Client: The target is the RelE/StbE family addiction module toxin from Treponema pedis: MTVVLTNAAKKNLKALDKTAAKEIIKYLREIERLENPKIKGKSLKGNLSGLWRYRVMNYRILCRILEDKMIIYVIKIGHRKDVYSRIPVQV

The starting minibinder is: GEEPPSPEDEDEFVDAFLELVAAARAGGMDSPRFQRAADEVVRAARRMGITTVDELRSELRSLDIGVDPERYIENLRRRLQ

Consultant: Every structure and binding effect here is a computed prediction, not a measurement.

Client: What about binder mutations P7Y and V14I? Loop residue P7 grazes target R55 and R60, while V14, in helix 1, rests on target Y84.

Consultant: The calculation disfavors the pair. It cannot place the variant reliably, so contacts offer no explanation, and neither mutation can be blamed individually.

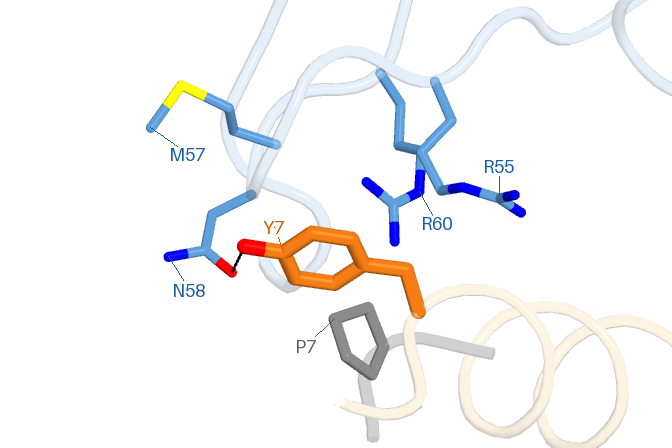
P7Y near target R55, N58 and R60, with the old side chain gray, the new one orange and target residues blue. The close-ups each come from a single predicted structure, whose polar contacts are dashed; the discussion ignores those that don't recur across predictions.

Client: And P7A with D64F? Binder D64, also in a loop, lies against target S85.

Consultant: The modelled interaction gets much weaker, with no dependable pose. Losing proline's rigidity or replacing a small acid with a bulky ring could be responsible.

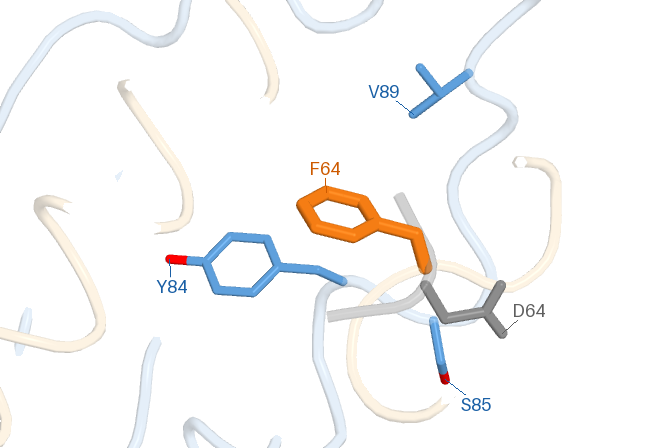
D64F near target Y84, S85 and V89.

Client: What about P7Q with I65L? Loop residue I65 touches target Y84 and hydrogen-bonds to the backbone of the contact at target N47.

Consultant: This is strongly favored and becomes the best design so far. Binder Q7 hydrogen-bonds to target R55, N58 and R60 and lies against R80, while binder L65 keeps its predecessor's contacts. Glutamine's reach and polar tip plausibly help, though leucine may contribute too.

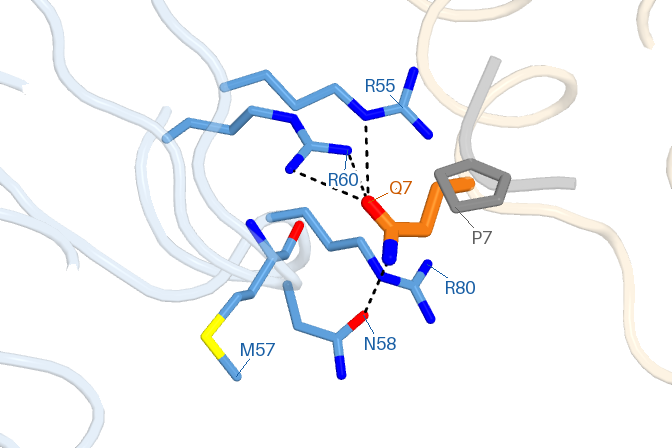
P7Q among target R55, N58, R60 and R80.

Client: On that background, D11K and V67N? D11, in helix 1, forms salt bridges with target R55 and R60 and touches R53; loop residue V67 meets target N47.

Consultant: They are expected to hurt badly, and the binder's placement becomes uncertain. Lysine would bring positive charge into an arginine cluster, a likely problem, although V67N isn't ruled out.

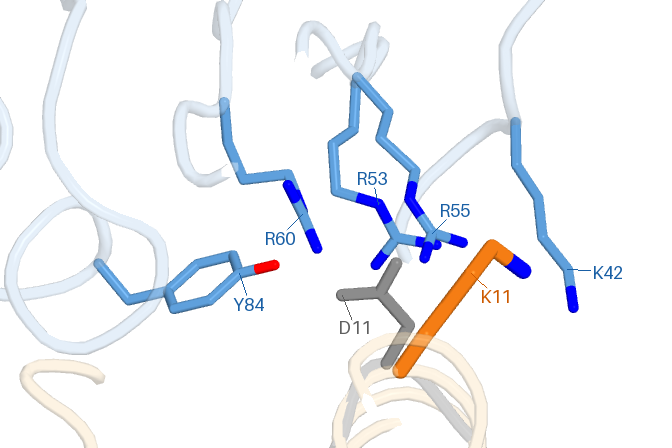
D11K near target R53, R55 and R60, overlaid on the earlier design's pose.

Client: How do D15W and L18S fare? Both sit in helix 1, where D15 pairs with target K42 and R53, and L18 nestles against target L44, K45 and L48, sharing a backbone hydrogen bond with G46.

Consultant: The calculation heavily disfavors them and finds no convincing arrangement. Presumably, giving up both charge pairing and hydrophobic packing costs too much.

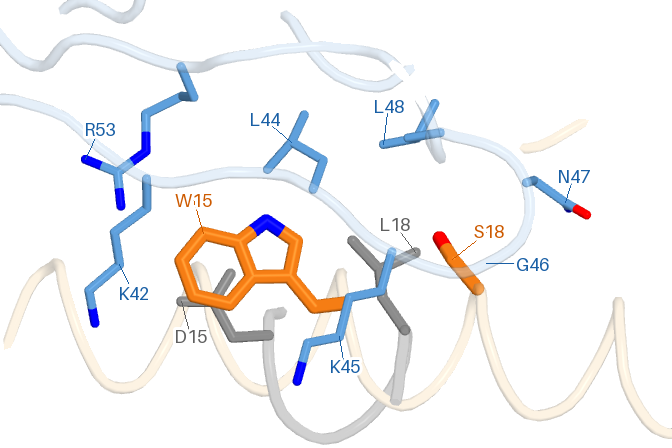
D15W and L18S near target K42, L44, L48 and R53.

Client: Suppose D15A goes with E10I, where helix 1's E10 makes salt bridges to target R80 and K81?

Consultant: Predicted binding weakens sharply, with no trustworthy pose. Both mutations remove acids facing positive target residues, which probably explains it.

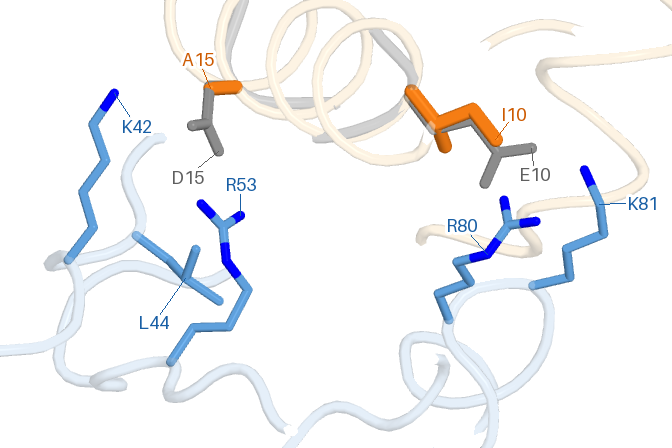
D15A and E10I near target K42, R53, R80 and K81, overlaid on the earlier design's pose.

Client: What of Q7D and S62A? Q7 has its hydrogen bonds to target R55, N58 and R60; S62, in helix 3, only brushes target K81.

Consultant: The modelled interaction is essentially unchanged, so Q7 and S62 stay. Binder D7 forms salt bridges with target R55, R60 and R80, and binder A62 remains peripheral. The charge pairs may merely compensate for glutamine's lost hydrogen bonds.

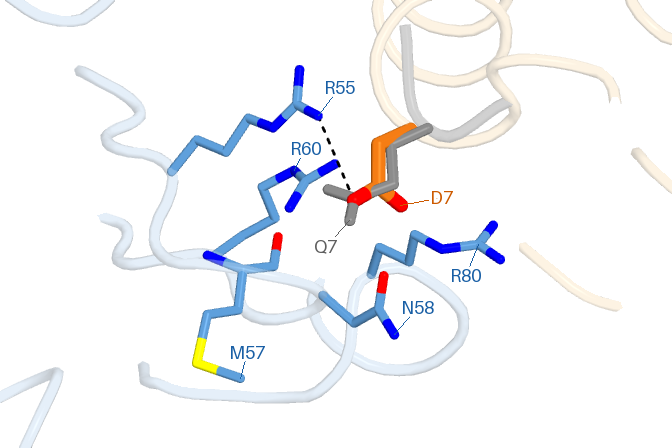
Q7D among target R55, N58, R60 and R80.

Client: And L18I with R25S? L18 sits on the target's L44 and L48, and R25, further along helix 1, leans on target N47.

Consultant: This variant is strongly disfavored and has no reliable placement. Isoleucine is still hydrophobic but branches nearer the backbone, so shape may matter at 18, though R25S clouds that inference.

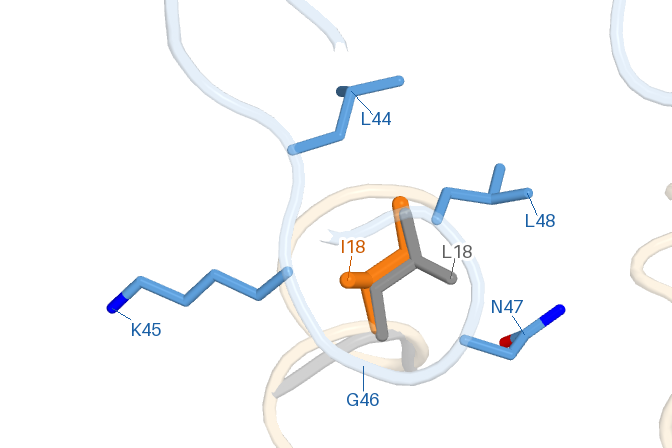
L18I near target L44, K45 and L48, overlaid on the earlier design's pose.

Client: How about R25N alongside A22L? Binder A22, in helix 1, makes only glancing contact with target G46.

Consultant: Expect these to hurt considerably in the model, which settles on no clear pose. Leucine might fit poorly against that target loop, but the contacts don't establish a cause.

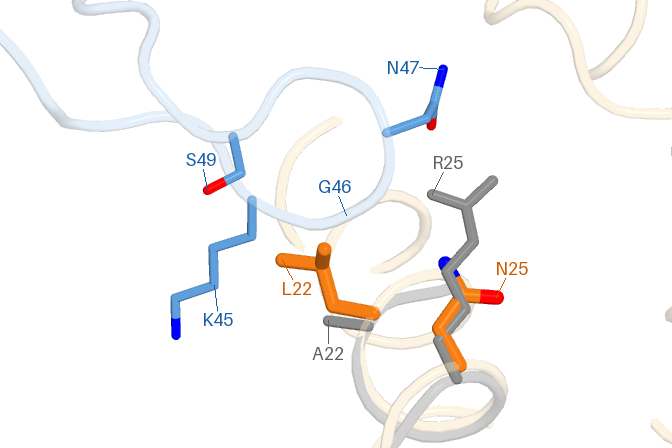
R25N and A22L near target K45, G46 and N47, overlaid on the earlier design's pose.

Client: What if D15E accompanies L18H, at the positions facing target K42 and R53, and L44 and L48, respectively?

Consultant: The modelled interaction becomes far weaker and the pose uncertain. Keeping the negative charge isn't enough here: glutamate may be too long, or polar histidine may suit the target's leucines poorly.

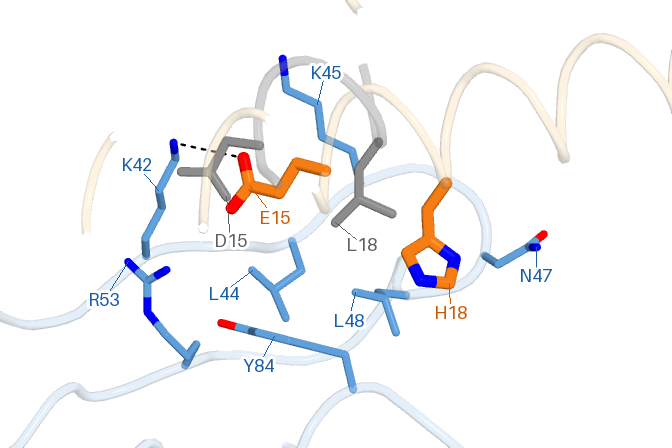
L18H and D15E near target K42, L44, L48 and R53.

Client: What happens with V14I and A22E? V14 contacts target Y84, and A22 just skims target G46.

Consultant: The calculation favors them, making this the best design so far. Binder I14 still meets target Y84, while binder E22 lies along target K45 and hydrogen-bonds to the G46 backbone. Those added contacts may explain the gain, or isoleucine may cover the ring better. Evidently I14, disfavored earlier alongside P7Y, can be accommodated.

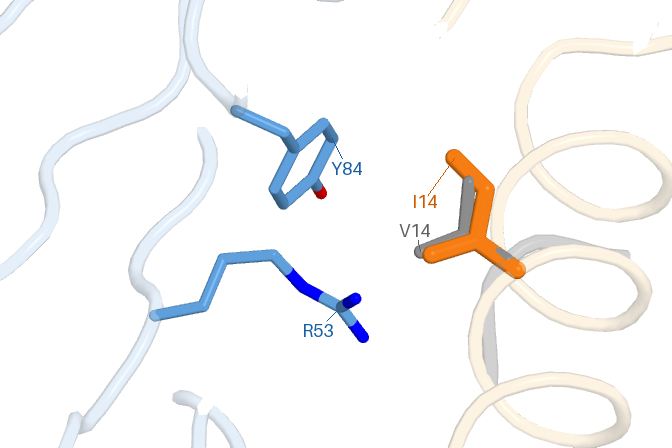
V14I beside target R53 and Y84.

Client: From there, E19D and E22R? Helix 1's E19 forms a salt bridge with target K45, which E22 also touches.

Consultant: They are disfavored by a wide margin, leaving no credible pose. Shortening one acid and reversing the other's charge probably spoils the fit around that lysine.

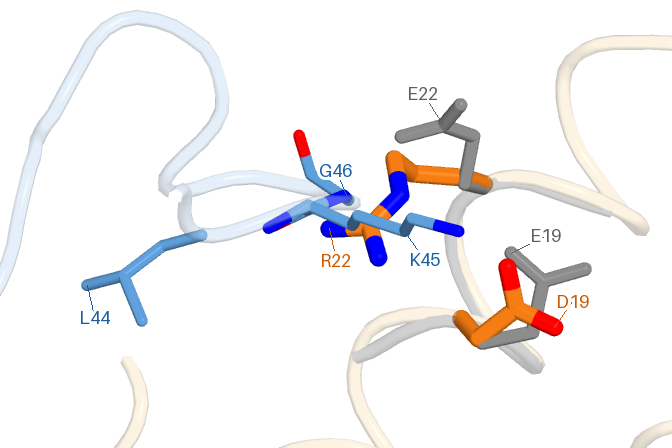
E22R and E19D near target L44, K45 and G46, overlaid on the earlier design's pose.

Client: And L18S with L65I? L18 covers target L44 and L48, while L65 contacts target Y84 and N47.

Consultant: Modelled binding gets much weaker, and placement is unreliable. Isoleucine at 65 was compatible with the starting pose, so suspicion falls more on serine, which is probably too small and polar to replace L18.

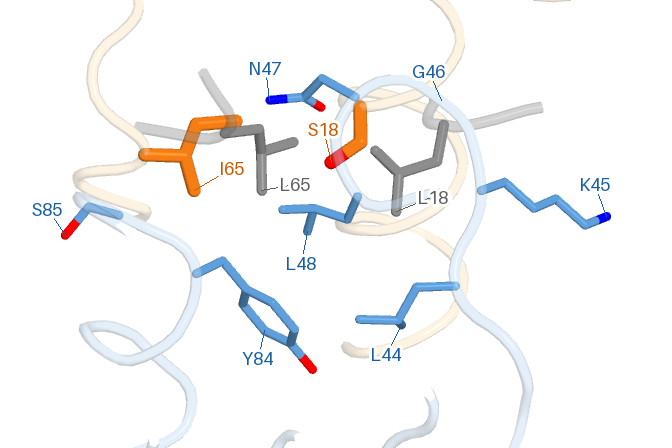
L18S and L65I near target L44, N47, L48 and Y84.

Client: Consider D15W with E59V. D15 bridges target K42 and R53; E59, in helix 3, hardly reaches target K81.

Consultant: The pair is expected to hurt severely, with no well-defined complex. Since E59 makes so little contact, losing D15's salt bridges seems the likelier cause.

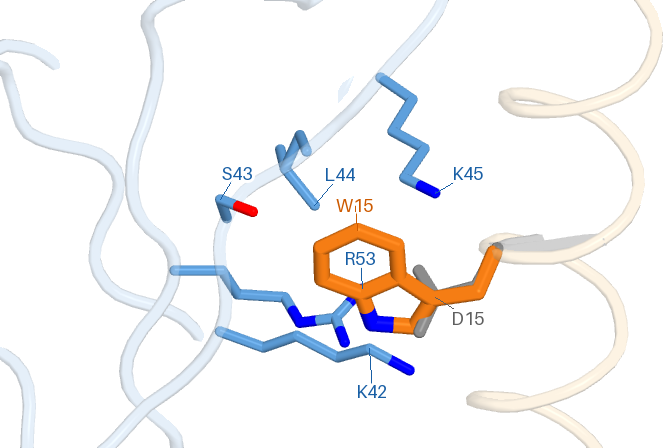
D15W near target K42, L44 and R53, overlaid on the earlier design's pose.

Client: What about D15N at that same site, plus E8K? Helix 1's E8 now only grazes target R55.

Consultant: The calculation strongly disfavors this and yields no firm pose. Asparagine keeps aspartate's size without its charge, and lysine adds positive charge near a target arginine. Both plausibly erode the electrostatic match.

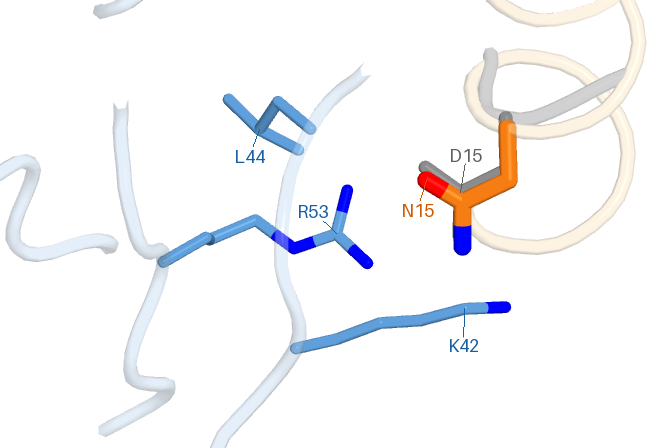
D15N near target K42, L44 and R53, overlaid on the earlier design's pose.

Client: And Q7Y with R25G? Q7 currently hydrogen-bonds to target N58 and R60 and touches R80; R25 rests against target N47.

Consultant: The modelled interaction gets stronger, and both mutations are kept. Binder Y7 lies against target N58 and R80, hydrogen-bonding to the latter, while binder G25 has no consistent target contact. Tyrosine's ring may suit the arginine, or shedding a positive charge may help near this basic surface.

Y7 and I14 were disfavored together in the starting design, so background apparently matters. Likewise, losing R25 alone seems unlikely to explain the earlier setbacks involving it.

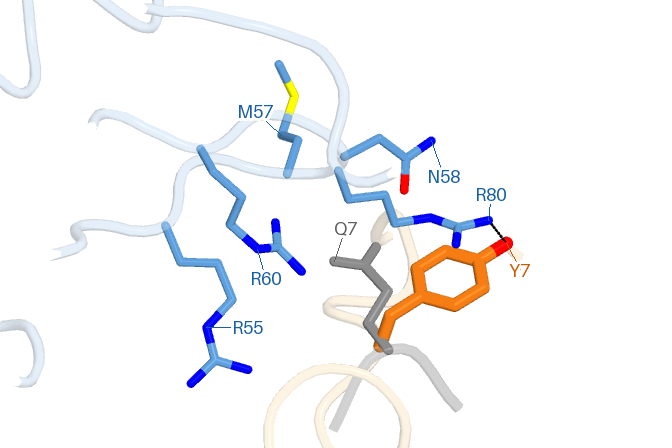
Q7Y among target N58, R60 and R80.

Client: Which design is best overall?

Consultant: That last variant, carrying P7Y, V14I, A22E, R25G and I65L. The calculation greatly favors it over the start and is confident about its interface: GEEPPSYEDEDEFIDAFLELVEAAGAGGMDSPRFQRAADEVVRAARRMGITTVDELRSELRSLDLGVDPERYIENLRRRLQ

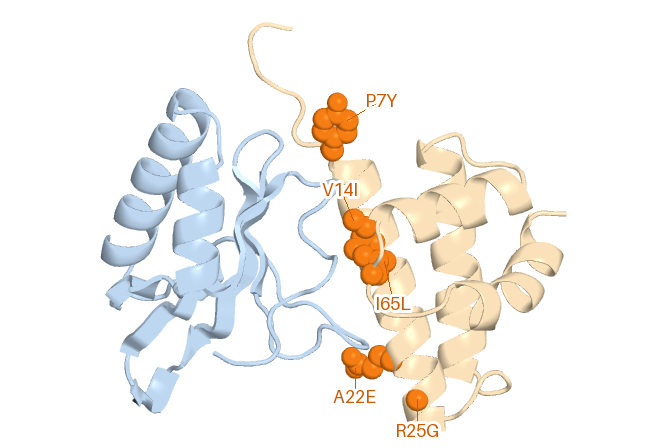
The final complex, with the target pale blue, the binder pale orange and side chains differing from the start as orange spheres.

Client: So what does this target want from a binder?

Consultant: The predictions favor an acidic helix against its basic surface: binder E10 facing target R80 and K81, D11 facing R55 and R60, D15 facing K42 and R53, and E19 and E22 beside K45. They also favor hydrophobic packing, with binder L18 on target L44 and L48, and binder I14 and L65 on target Y84. At binder position 7, glutamine, aspartate or, in the right background, tyrosine can engage the target's arginines, while position 25 needs no large side chain.

Because mutations come in pairs, individual roles remain inferences. Still, the predictions argue against removing or reversing the central acids, placing positive charge opposite the target's lysines and arginines, or replacing binder D15 or L18, even with close relatives.